Target, the Peptidase A2 domain-containing protein from the Microgenomates group: MALIFPFEKRTSSIFKEVFRPVAQVFLYSEAKKIWYEIWMIVDTGADYTLLPKHLADRLGIDLNKECQLFKTSGIGGEEKVYLKKNLKVKIGNWARVVPVGFLNKENIPPLLGRQGFLETFEVLFSSNHTINFSVK

Starting nanobody, numbered sequentially along the chain: QLQLQESGPGLVKPSETLSLTCTVSGGFILDWFILWSWIRQPPGKGLEWIGHIDYEGNTNYNPSLKNRVTISVDTSKNQFSLKLSSVTAADTAVYYCARLLVPKGKYDSRGQGTLVTVSS

This is the structural model for those sequences.
Amino acid sequence: MALIFPFEKRTSSIFKEVFRPVAQVFLYSEAKKIWYEIWMIVDTGADYTLLPKHLADRLGIDLNKECQLFKTSGIGGEEKVYLKKNLKVKIGNWARVVPVGFLNKENIPPLLGRQGFLETFEVLFSSNHTINFSVK
Amino acid sequence: QLQLQESGPGLVKPSETLSLTCTVSGGFILDWFILWSWIRQPPGKGLEWIGHIDYEGNTNYNPSLKNRVTISVDTSKNQFSLKLSSVTAADTAVYYCARLLVPKGKYDSRGQGTLVTVSS
């Protein structure tokens, strides 16, 4: 049994059209006792799931109390990451508890990463521009 | 569960500005893959697209309305809004907020609608 999403088609000034793998994901708010829907880029290059920081407020997550703060270095300078070790995340009927980094950067897409999530599925990137999730 | 709910005055005087708000629950207004949209249905007529706004604040409006339409977001309240200026009786309609899901190219969620009457 597979869960299938079409790629997101975008206009590109360089390539005319690009197609990006995206998935319908649900994030659980323990504070509000509901699942929030968000679409994310499926990013096999991401070690863990990365979200813009403003999503934490909507989810009722207190970054100072519930997250471990660390800093990373990059070409553009230092970046803060608020790591929540145990966020409930689901796709279709498959739920996982995963680490999630909240980035102090608002102009990034949500990135669905490997640790505890992508690595627990068989994931097919099809030439028909769909992404297929299944379990053995 | 994602829900959209329209709110605002049901009666607007001619030449004034119609102002509506859509509250989004169970989702995020700054979702990269969603166009937050306003549509309307005048009495006895079909649906008319008004416009939409994306996560970056980029708007697209129906050309027949574009000089009178403003769509905006309020991220702190998880809401988006419609302002339609200089209204006439022709703007009387049921107004709906809706979500266009970009990967599927379809509206997959819509509010229940709110009637706005333009009358003296």

All structures and binding effects described here come from computation, not experiment.

## Step 1: Leu30Pro

Leu30Pro, in CDR1 of the binder, is predicted to weaken binding. Leu30 rests against His54 in a target helix, whereas the proline variant cannot be placed reliably on the target, so the cause is uncertain. The starting design remains the parent.

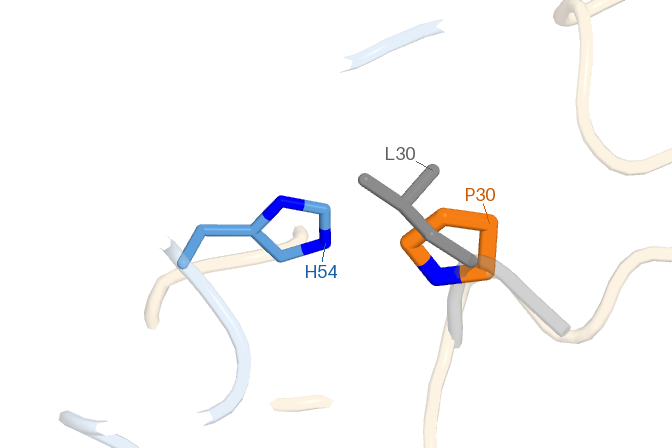
Leu30Pro beside target His54, with the old side chain in gray, the new one in orange and the target in blue. Here and below, any dashes link polar atoms that lie close in one sampled model; the text goes by what most predictions agree on, which may be fewer bonds.

## Step 2: Tyr55Ser

The CDR2 change Tyr55Ser is predicted to be neutral and is not kept. Neither side chain makes a lasting contact with the target, which probably explains the tolerance.

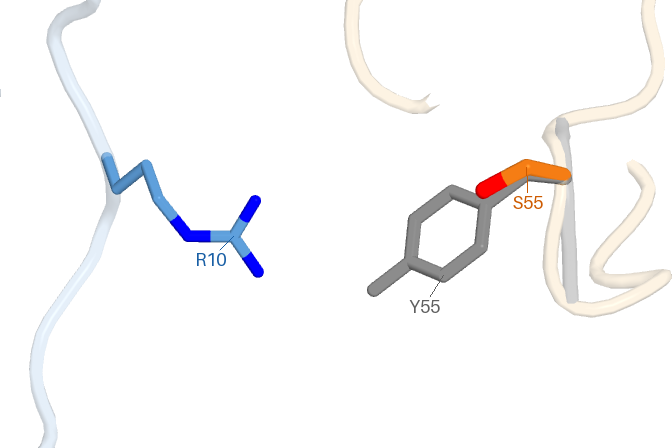
Tyr55Ser, shown with target Arg10.

## Step 3: Lys104Tyr

Predicted affinity rises sharply with Lys104Tyr in CDR3, and this variant becomes the parent. Lysine only grazes target Pro6 and Trp39, both in strands, while tyrosine lies firmly against them. An aromatic ring plausibly suits these cyclic side chains better than a flexible, charged chain does. The gain comes even though binder Trp32 loses its contact with target Pro110 and its hydrogen bond to the Ile108 backbone.

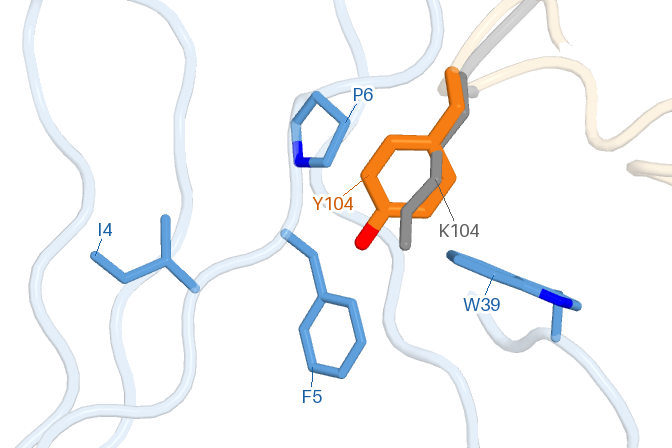
Lys104Tyr with target Ile4, Phe5, Pro6 and Trp39.

## Step 4: Tyr104Met

Tyr104Met is predicted to be deleterious, so tyrosine stays. Methionine retains the contact with target Pro6 but loses Trp39, suggesting that a slender side chain covers this surface less well. A new hydrogen bond from the binder's Ser76 backbone to target Arg58 does not compensate.

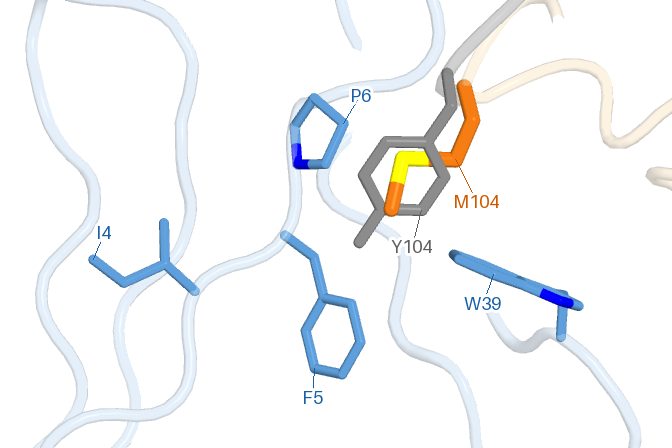
Tyr104Met with target Ile4, Phe5, Pro6 and Trp39.

## Step 5: Val102Tyr

Val102Tyr, in CDR3, is predicted to destabilize the complex and is discarded. Valine brushes target Glu8, and tyrosine merely brushes Lys9 instead. Meanwhile, binder Pro103 loses contact with target Val22 and Trp39, so the added bulk may displace the loop for little return.

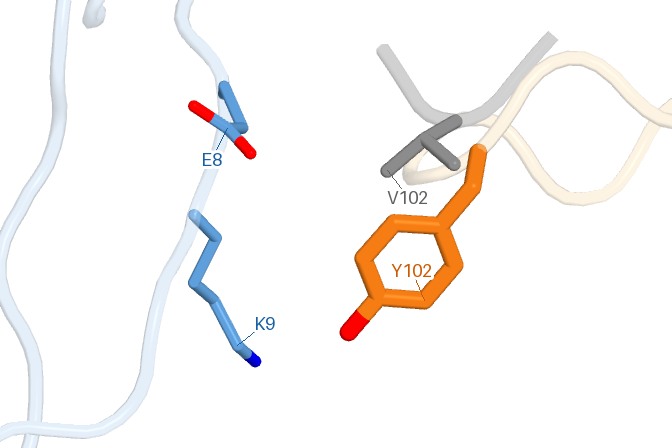
Val102Tyr with target Glu8 and Lys9.

## Step 6: Trp32Tyr

The CDR1 change Trp32Tyr is predicted to strengthen binding and is carried forward with Tyr104. Tryptophan lies along Asn107, Ile108 and Pro109 in a target loop, and tyrosine keeps Ile108 and Pro109.

Binder Phe33 now reaches target Pro109, binder Pro103 trades target Trp39 for Glu8, and the binder's Ser76 backbone bonds to target Arg58. Binder Asp31 loses both its packing and its hydrogen bond with target Trp39. The smaller ring may let its neighbours settle more favorably, although no single contact accounts for the gain.

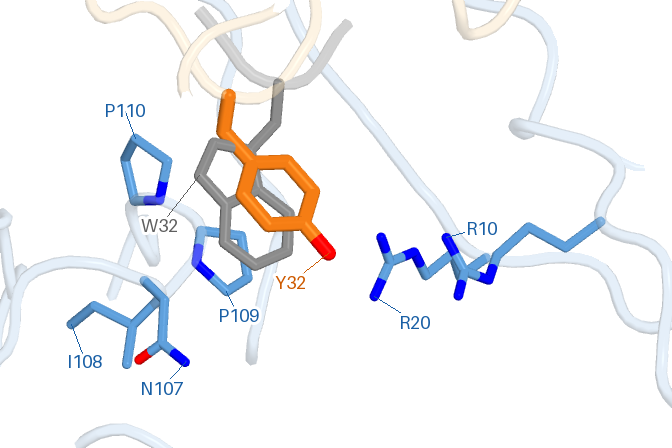
Trp32Tyr with target Arg10, Arg20 and Asn107 to Pro110.

## Step 7: Phe28Ser

With Phe28Ser in CDR1, predicted affinity falls steeply, and the parent is retained. Phe28 occupies a largely hydrophobic site between target strand residues Leu27, Tyr36, Glu37 and Ile38 and helix residues Leu55, Arg58 and Leu59. The variant yields no dependable binding geometry, consistent with a small, polar serine being unable to replace a buried anchor.

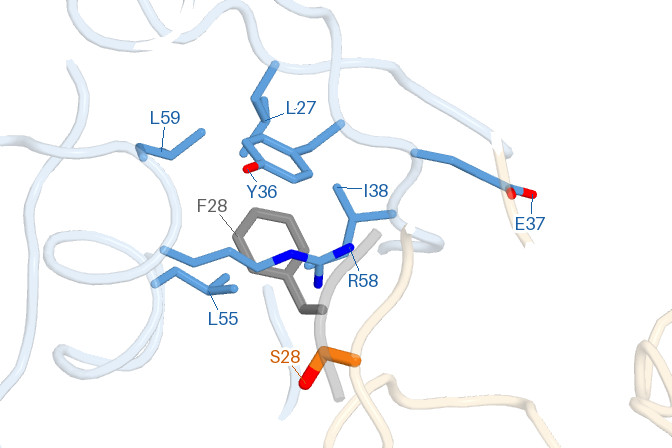
Phe28Ser with target residues including Leu27, Tyr36, Ile38, Leu55 and Leu59.

## Step 8: Tyr104Met

Repeated on the parent that carries Tyr32, Tyr104Met is predicted to be very harmful and is again rejected. Here Tyr104 contacts target Pro6, Val22 and Trp39 and hydrogen-bonds to the Pro6 backbone. Methionine keeps only the packing against Pro6, and binder Phe33 loses target Pro109. The penalty may exceed that of step 4 because tyrosine now contributes more.

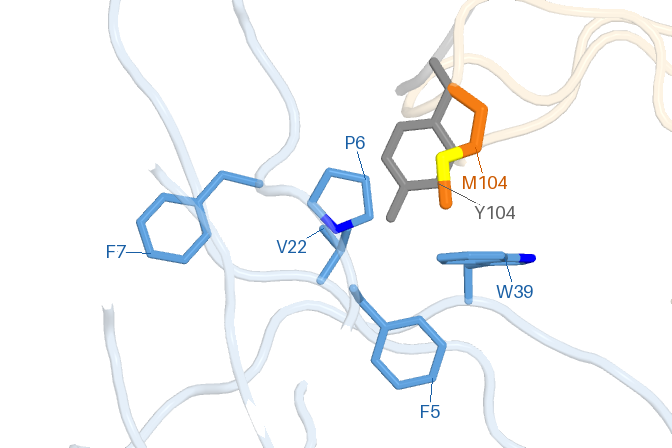
Tyr104Met with target Phe5, Pro6, Phe7, Val22 and Trp39.

## Step 9: Phe33Gln

Phe33Gln, in CDR1, is predicted to destabilize the complex severely and is dropped. Phenylalanine covers a nonpolar target patch of Val22, Trp39, Met40, Ile41 and Pro109. Glutamine keeps Val22 and Trp39 and adds a hydrogen bond to target Glu8, but gives up the rest.

Binder Asp31 gains contacts with target Ile38 and Trp39, while binder Tyr32, Thr75 and Leu101 lose theirs with target Ile108, Arg58 and Trp39, respectively. The new polar interactions appear to be a poor exchange for hydrophobic burial.

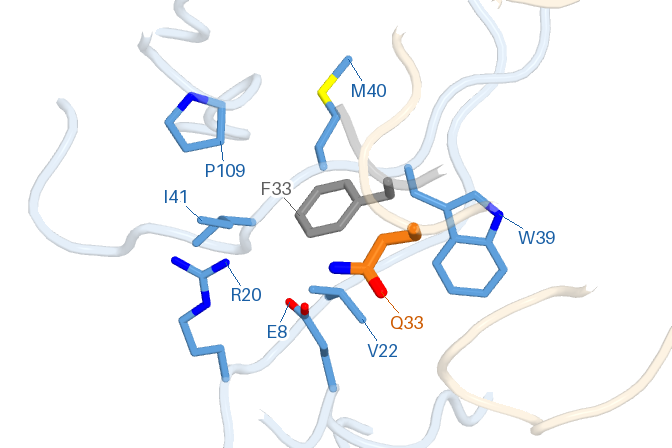
Phe33Gln with target residues including Glu8, Val22, Trp39, Met40 and Ile41.

## Step 10: Leu30Pro and Tyr55Ser

Together, Leu30Pro and Tyr55Ser are predicted to be harmless but no help, so the parent stands. Pro30 preserves the contact with target His54 and adds a hydrogen bond to it through the binder backbone. Tyr55 skims target Glu106 and Asn107, and serine skims only Asn107.

Losses elsewhere may offset the new bond: binder Phe28, Phe33 and Ser76 part from target Glu37, Pro109 and Arg58, respectively. The contrast with step 1 suggests that the effect of proline depends on the surrounding sequence.

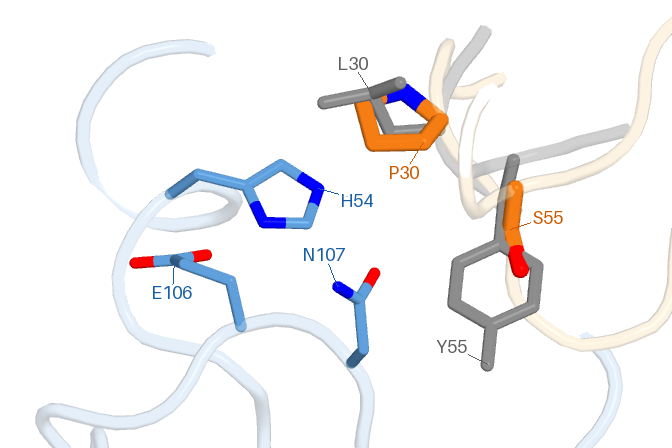
Leu30Pro and Tyr55Ser with target His54, Glu106 and Asn107.

## Step 11: Tyr104Leu

Tyr104Leu is predicted to weaken binding greatly and is not adopted. Leucine still meets target Pro6 and Trp39, and binder Pro103 regains Trp39, but the contact with target Val22 and the bond to the Pro6 backbone disappear. Hydrophobicity alone therefore seems insufficient.

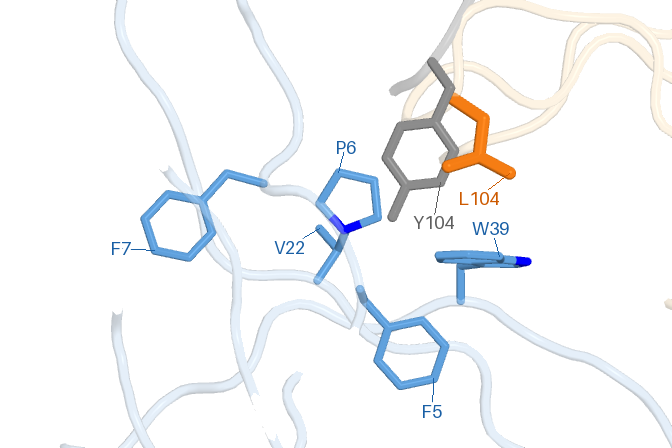
Tyr104Leu with target Phe5, Pro6, Phe7, Val22 and Trp39.

## Step 12: Tyr104Arg

A large fall in predicted affinity follows Tyr104Arg, and tyrosine is kept. Arginine reproduces the hydrogen bond to the target's Pro6 backbone and the contacts with Pro6 and Trp39, losing only Val22. That bond is thus not sufficient either. Taken with the other replacements, this points to a preference for a flat, uncharged ring.

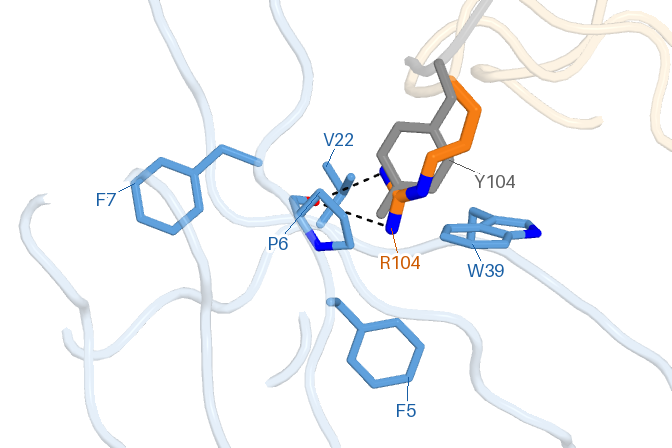
Tyr104Arg with target Phe5, Pro6, Phe7, Val22 and Trp39.

## Step 13: Phe28Lys

Phe28Lys is predicted to be strongly deleterious, leaving the parent unchanged. As with serine, no reliable model of the complex emerges. Lysine is longer, but it lacks the ring, and its charge would probably be costly to bury among target Leu27, Ile38, Leu55 and Leu59.

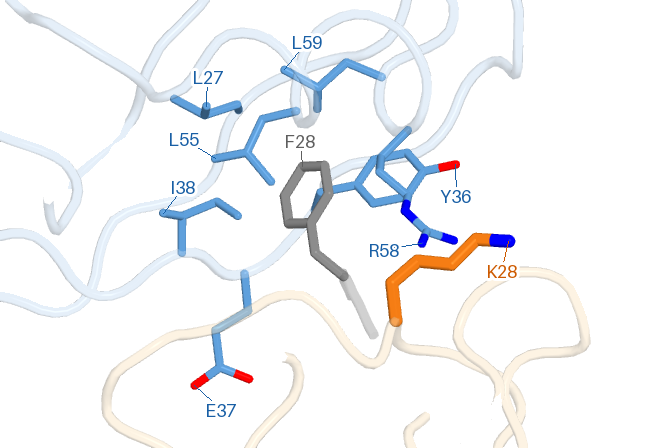
Phe28Lys with target residues including Leu27, Tyr36, Ile38, Leu55 and Leu59.

## Step 14: Leu30Pro and Leu35Lys

The CDR1 pair Leu30Pro and Leu35Lys is predicted to stabilize the complex, and both changes enter the parent. Like leucine, Pro30 sits against target His54, and its backbone again adds a hydrogen bond. Binder position 35 makes no persistent target contact as either leucine or lysine.

Binder Phe33 extends to target Arg20 and Pro110, while binder Phe28 loses target Glu37. The pair may reposition CDR1, but neither change is tested alone on this parent, so the benefit cannot be assigned to one.

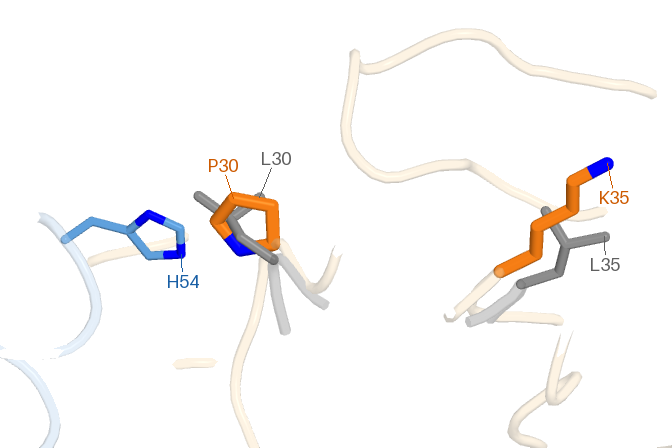
Leu30Pro and Leu35Lys with target His54.

## Step 15: Tyr32Leu and Pro103His

Combining Tyr32Leu in CDR1 with Pro103His in CDR3 is predicted to be highly harmful, and neither is kept. In the parent, Tyr32 lies against target Ile108, Pro109 and Pro110, and Pro103 against target Glu8. The variant has no well-defined placement, and the effects of the two changes cannot be separated.

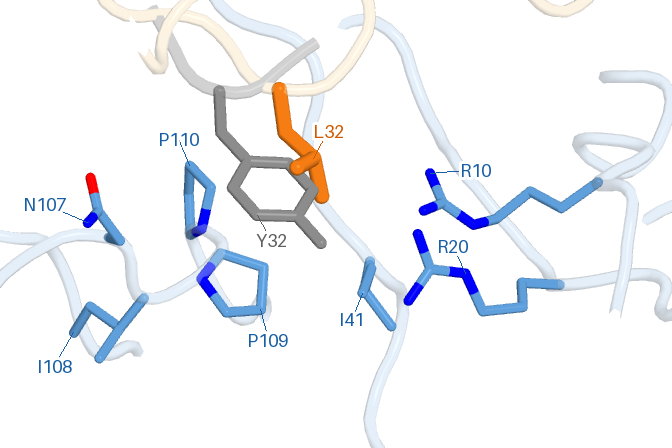
Tyr32Leu with target Arg10, Arg20, Ile41 and Asn107 to Pro110.

## Step 16: Tyr32Lys

Predicted affinity falls sharply with Tyr32Lys, which is rejected. Lysine hydrogen-bonds to the backbone of target Asn107 and keeps Pro109, but loses Ile108 and Pro110. Binder Phe33 also exchanges target Arg20, Pro109 and Pro110 for Glu8, and a new contact between binder Gln1 and target Trp35 does not make up the deficit. A ring at position 32 probably both covers the target loop and helps hold Phe33 against it.

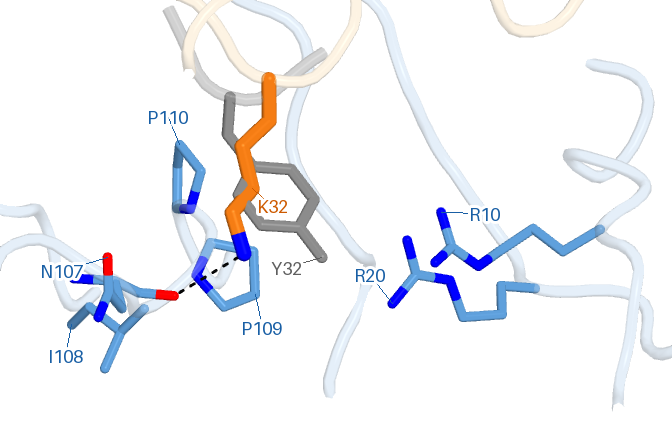
Tyr32Lys with target Arg10, Arg20 and Asn107 to Pro110.

## Final design and target preferences

The best design carries Leu30Pro, Trp32Tyr, Leu35Lys and Lys104Tyr and is predicted to bind far more strongly than the starting nanobody.

Final sequence: QLQLQESGPGLVKPSETLSLTCTVSGGFIPDYFIKWSWIRQPPGKGLEWIGHIDYEGNTNYNPSLKNRVTISVDTSKNQFSLKLSSVTAADTAVYYCARLLVPYGKYDSRGQGTLVTVSS

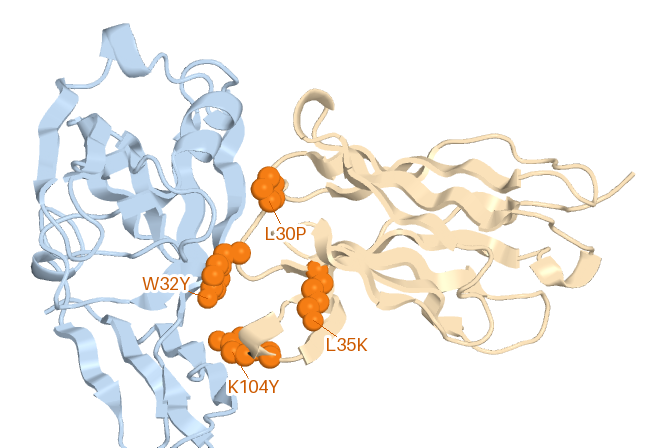
The final complex, with the target in pale blue, the binder in pale orange and the changed side chains as orange spheres.

The predictions favor aromatic binder side chains on the target's nonpolar surfaces. Phe28 fills the site between strands and helix, and Phe33 covers the patch around target Val22, Trp39 and Ile41. Tyr32, preferred to tryptophan, lies on the target loop from Ile108 to Pro110. Tyr104 spans target Pro6, Val22 and Trp39 while bonding to the Pro6 backbone.

Polar contacts flank these rings. Target Glu37 forms a backbone hydrogen bond with binder Gly26 and a salt bridge with binder Arg99, although the like charge of binder Asp108 is close by. Target Arg58 engages binder framework residues Thr75 and Asn78. These binder positions remain untested. Binder Pro30, which meets target His54, is favored in combination with Lys35.

The predictions argue against serine or lysine at binder position 28, lysine at 32, glutamine at 33, tyrosine at 102, and aliphatic or positively charged side chains at 104. At positions 32, 33 and 104, a hydrogen bond from the replacement does not make up for losing the ring.